# Designing a Minibinder for BioC

How does a small protein grip a surface that offers exposed backbone, greasy side chains and charges of both signs? It must replace the hydrogen bonds that water supplies, cover the nonpolar groups and keep the charges satisfied. Our site, spread over strand, loop and helix, belongs to the bacterial biotin biosynthesis protein BioC. Every structure and outcome here is computed, and none is a laboratory measurement.

Target sequence: MATVNKQAVAAAFGRAASGYTQHDELQRRCADLLLRQLARRDFAQVLDAGCGPGSMSRYWREAGSVVTALDLSAGMLAQAQRNDAAQHYLLGDIEALPLPDACVDLAWSNLAVQWCDDLRAAIGELYRVARPGGRVAFSTLLADSLPELNQAWQAIDDRPHANRFLSEAAVRAALRGLRATARFIRLACRSPMR

Starting binder, 89 residues: MDSEKFRVVRIYRGILLEPDGKPYLIFVQLEDEDGKKKYFEIKVKPSKEELEKIIEKLKNKNLSEVLKIKEDLKKKYPDVEIKELEVPQ

Each round makes one or more swaps in the baseline, the best binder so far.

## Round 1: Y12L and I15F

Both swaps fall in the binder's first strand. Tyr12 packs against the target's Ala96, Leu97, Pro98 and Arg128, and hydrogen-bonds to that arginine. Ile15 rests on target Leu91 and pairs with its backbone.

Were the binder to take on Y12L and I15F, the predicted result would be a loss of binding. No reliable pose emerges. Leucine cannot make tyrosine's side-chain hydrogen bond, and phenylalanine may fit poorly, but we cannot separate the effects.

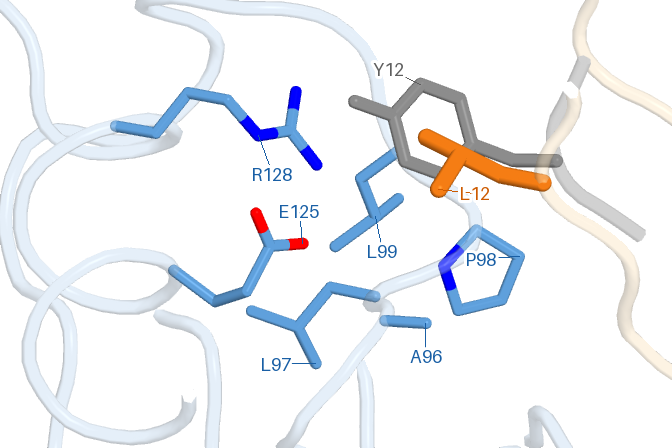
Y12L near target Ala96, Leu97, Pro98, Glu125 and Arg128, with the old side chain gray, the new one orange and target residues blue. Only one of the repeated predictions is pictured each time, with dashes for its possible hydrogen bonds; the text goes by what most predictions agree on, which may be fewer bonds.

## Round 2: I15Y

Here only Ile15, the partner of target Leu91, changes. When I15Y is introduced into the baseline, predicted binding is weakened. The placement is again uncertain, so we can only infer that isoleucine suits this paired strand better than an aromatic ring does.

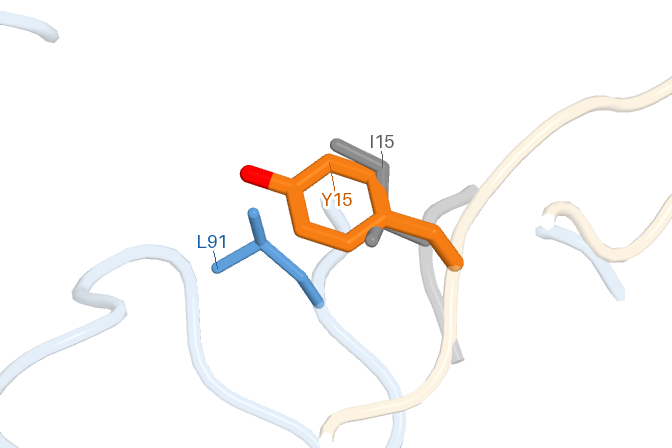
I15Y beside target Leu91.

## Round 3: L16Y

Binder Leu16, next along the strand, lies against target Leu90. Basically, L16Y pushes predicted binding downward. With no dependable structure to inspect, a reasonable guess is that leucine's shape matches this nonpolar contact better than a long, polar-tipped ring.

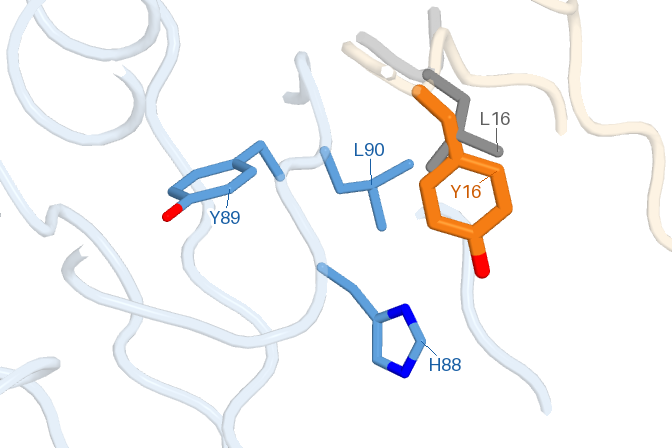
L16Y with target His88, Tyr89 and Leu90.

## Round 4: G14V and Y39N

Binder Gly14 only grazes target Leu91 and Pro98. Tyr39, in the third strand, covers target Pro100 and Asp101 and hydrogen-bonds to the aspartate.

The complex bearing G14V and Y39N is predicted to be looser than the baseline's, and its arrangement is unresolved. Valine may crowd the strand, or asparagine may leave Pro100 uncovered.

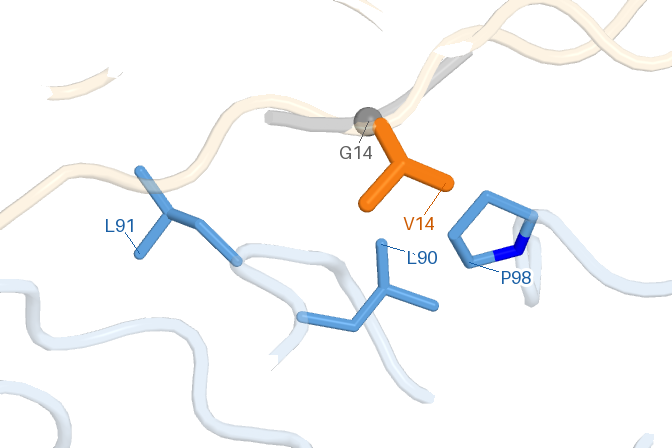
G14V overlaid on the baseline pose, near target Leu90, Leu91 and Pro98.

## Round 5: G14P and K37N

Gly14 changes again, along with Lys37, a third-strand residue that forms a salt bridge with target Asp101.

The variant with G14P and K37N is expected to bind less tightly than the baseline. It finds no convincing pose. Proline tends to disrupt strands and asparagine cannot form a salt bridge, so either could be responsible.

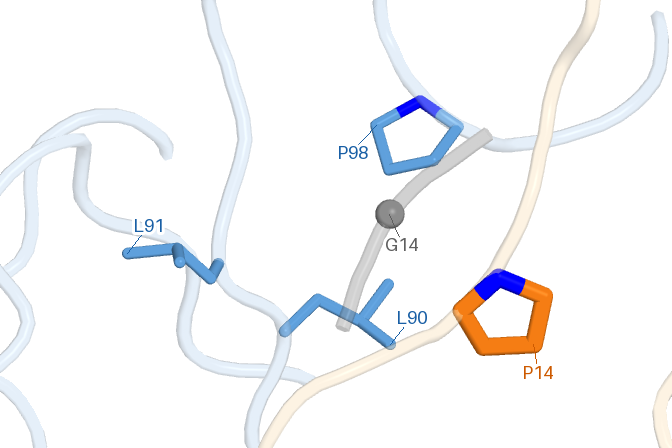
G14P near target Leu90, Leu91 and Pro98.

## Round 6: G14D

Now Gly14, with its faint contacts to target Leu91 and Pro98, is swapped alone. Under G14D, predicted binding is worse, and the docking is unreliable. All three replacements appear in weaker designs, though only this one is isolated. Glycine may leave room that a side chain would obstruct, or allow a backbone shape that others resist.

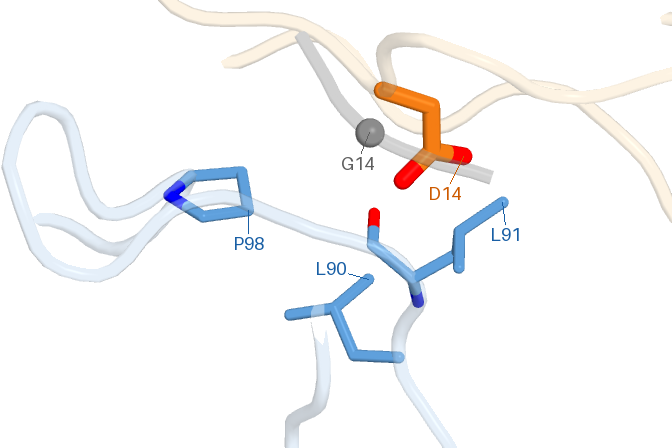
G14D overlaid on the baseline pose, near target Leu90, Leu91 and Pro98.

## Round 7: F27M

Phe27, in the binder's second strand, presses on target Leu99 and Pro100. Were the binder to take on F27M, the predicted result would be a large improvement in binding.

Met27 keeps those contacts and also reaches Pro98, while binder Tyr39 gains a hydrogen bond to target Arg128. A flexible nonpolar chain probably follows this proline-rich loop better than a rigid ring can. F27M joins the baseline.

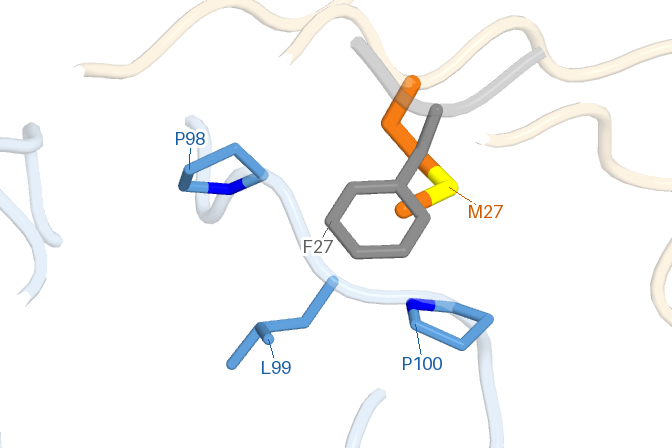
F27M against target Pro98, Leu99 and Pro100.

## Round 8: L17V

Leu17 sits in a loop after the binder's first strand. In the new baseline, it touches Leu77 and Gln81 on a target helix and makes a backbone hydrogen bond with target Tyr89.

When L17V is introduced, predicted binding is greatly weakened. No trustworthy pose remains. Valine is shorter and branches close to the backbone, so it may fail to reach the helix.

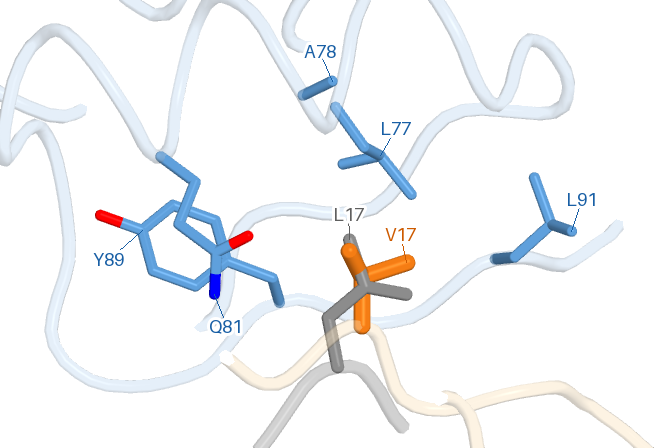
L17V with target Leu77, Ala78, Gln81, Tyr89 and Leu91.

## Round 9: L17T

The same leucine, which links the target's helix and strand, becomes threonine. Basically, L17T pushes predicted binding sharply downward, and the binder's position is uncertain. Threonine resembles valine in shape but carries a hydroxyl. Since both fare badly, reach and shape probably matter more than polarity alone.

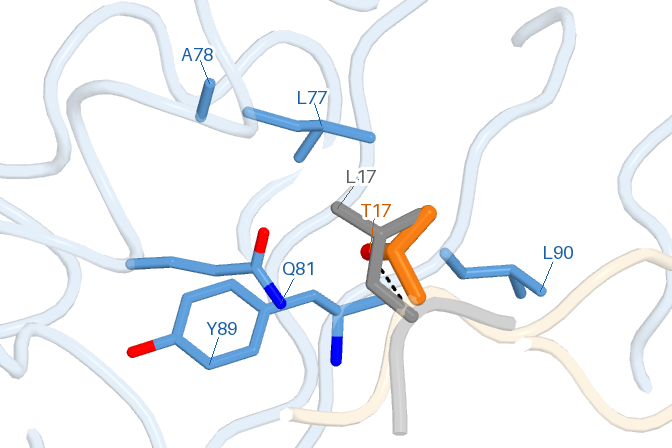
L17T with target Leu77, Ala78, Gln81, Tyr89 and Leu90.

## Round 10: L17V and L25I

This round pairs L17V, at the helix contact, with a swap in the second strand, where binder Leu25 now just brushes target Leu90 and Pro98.

The complex bearing both swaps is predicted to be far looser than the baseline's. It has no settled pose. L17V alone does much the same, so we learn only that L25I does not rescue it.

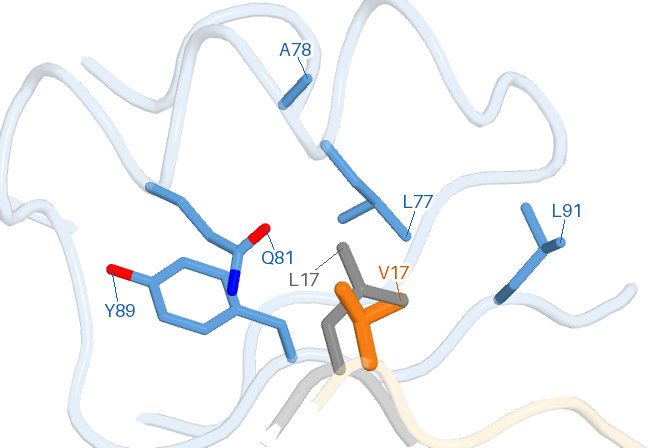
L17V near target Leu77, Ala78, Gln81, Tyr89 and Leu91.

## Round 11: L25A

Leu25, lightly touching target Leu90 and Pro98, is trimmed to a methyl group. The L25A variant is expected to bind much less tightly than the baseline, with no credible placement. Such faint contacts do not explain so large a loss. Perhaps Leu25 supports the binder's own fold or its neighboring interface residues.

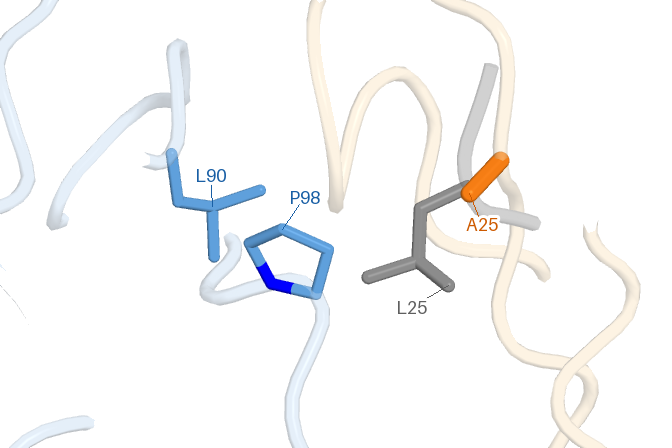
L25A overlaid on the baseline pose, near target Leu90 and Pro98.

## Round 12: Y12R and K37R

Binder Tyr12 lies across target Ala96, Leu97 and Pro98, and both packs against and hydrogen-bonds to Arg128. Binder Lys37 touches target Asp101 and forms a salt bridge with it. Under Y12R and K37R, predicted binding is better.

Arg12 keeps the loop packing, hydrogen-bonds to the Leu97 backbone and forms a salt bridge with target Glu125, while binder Arg10 loses its own bridge to that glutamate. Arg37 retains the bridge to Asp101. Arginine's hydrocarbon stem and charged tip plausibly suit this mixed surface, despite the like charge of Arg128 near Arg12. Neither swap is tested alone, and both join the baseline.

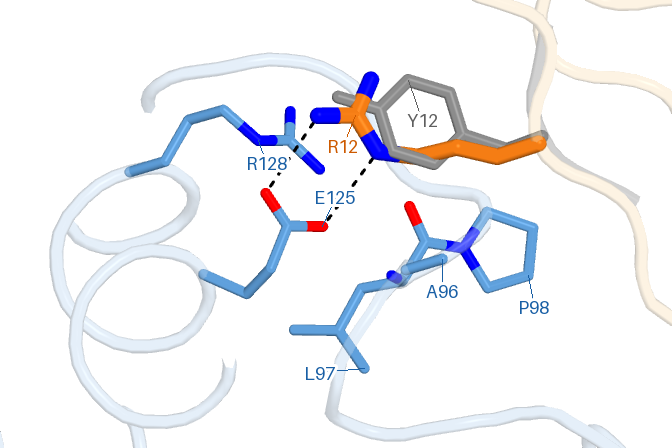
Y12R with target Ala96, Leu97, Pro98, Glu125 and Arg128.

## Round 13: L85R

Leu85, in the binder's fourth strand, rests on target Pro100. Were the binder to take on L85R, the predicted result would be a loss of binding.

Arg85 still touches Pro100 and hydrogen-bonds to the backbone of target Ala102. Binder Leu17 gains a backbone hydrogen bond to Gln81, but binder Pro88 leaves Ala102. The new bonds may not repay the lost packing and the cost of drawing a charge out of water.

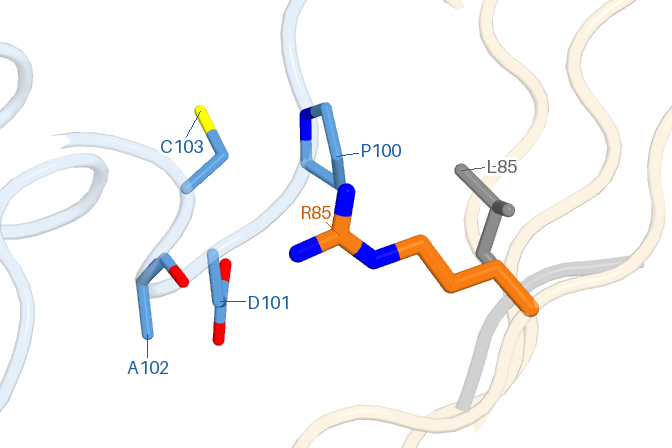
L85R with target Pro100, Asp101, Ala102 and Cys103.

## Round 14: L16V

We return to binder Leu16 and its contact with target Leu90. When L16V is introduced, predicted binding is weakened.

Val16 merely skims Tyr89 and Leu90. Although binder Leu25 now packs against Pro98, Tyr39 loses its hydrogen bond to Arg128, and binder Val87 loses contact with Asp101. Taken with round 3, this suggests that leucine is about the size the position needs.

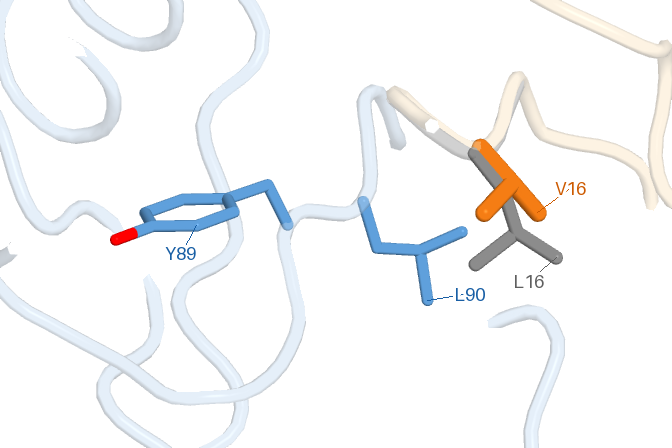
L16V beside target Tyr89 and Leu90.

## Round 15: R10D and R37Q

In the baseline, first-strand Arg10 hydrogen-bonds to the backbone of target Glu95, and Arg37 forms the salt bridge with Asp101. Basically, R10D and R37Q together push predicted binding steeply downward.

Asp10 makes no lasting target contact, and Gln37 offers Asp101 only a neutral hydrogen bond. Binder Tyr39 gains a bond to the Asp101 backbone but loses its packing there and its bond to Arg128. Binder Leu17 trades packing on Gln81 for a backbone hydrogen bond. Losing positive charge near acidic target residues is a likely cause, though each swap's share is unknown.

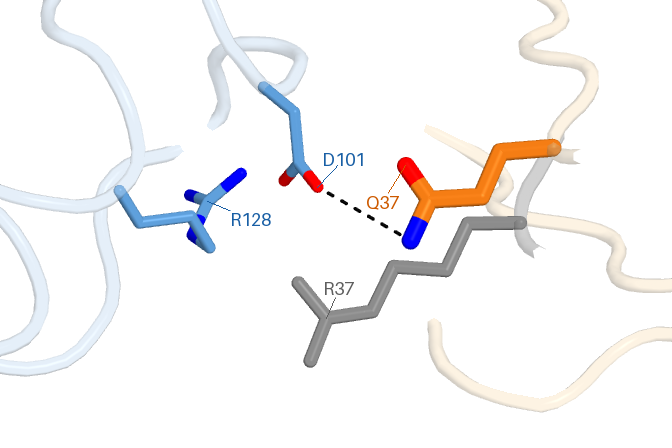
R37Q with target Asp101 and Arg128.

## Round 16: R10H and I15W

Binder Arg10 reaches the backbone of target Glu95, while Ile15 packs and pairs with target Leu91. The complex bearing R10H and I15W is predicted to be looser than the baseline's.

His10 has no stable target contact. Trp15 preserves both interactions with Leu91, and binder Leu25 gains packing on Pro98. A large ring can therefore be accommodated at position 15 in this model. The lost Arg10 bond may explain the decline, but tryptophan could also contribute.

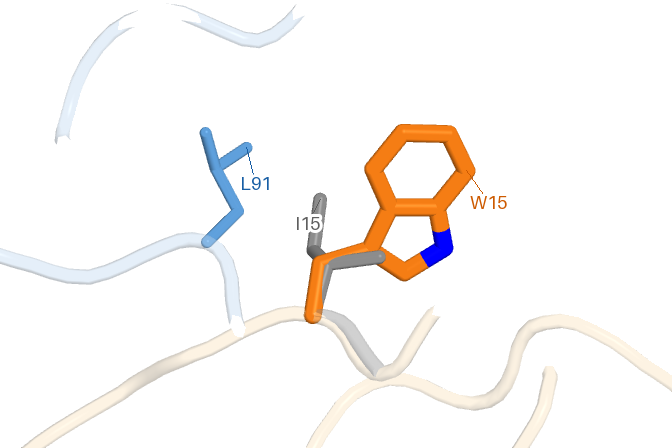
I15W beside target Leu91.

## What the target wants

The best design comes from round 12 and carries Y12R, F27M and K37R. It is predicted to bind far better than the start, with a confidently modelled interface.

Final binder: MDSEKFRVVRIRRGILLEPDGKPYLIMVQLEDEDGKRKYFEIKVKPSKEELEKIIEKLKNKNLSEVLKIKEDLKKKYPDVEIKELEVPQ

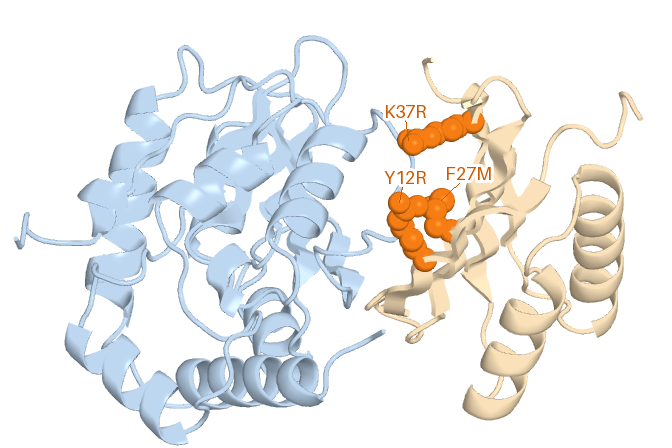
The final complex, with the target pale blue, the binder pale orange and side chains that differ from the start shown as orange spheres.

The predictions favor a binder that pairs its backbone with the target's Leu91 and Tyr89, through Ile15 and Leu17. They favor leucine at binder position 16 against target Leu90 and at 17 against the helix, along with Gly14 and Leu25 despite their sparse contacts.

Over the target loop from Pro98 to Pro100, they favor flexible, nonpolar Met27, the clearest single gain, with Leu85 and Tyr39 alongside and Val87 and Pro88 covering target Asp101 and Ala102. Around this patch they favor binder arginines: Arg10 at the Glu95 backbone, Arg12 at Glu125 and Arg37 at Asp101. The evidence for these arginines, and for Tyr39, comes only from combined swaps.

The predictions disfavor shortening Leu16, Leu17 or Leu25, placing tyrosine at 15 or 16, adding charge at 14 or 85, and removing the positive charges at 10 and 37 together.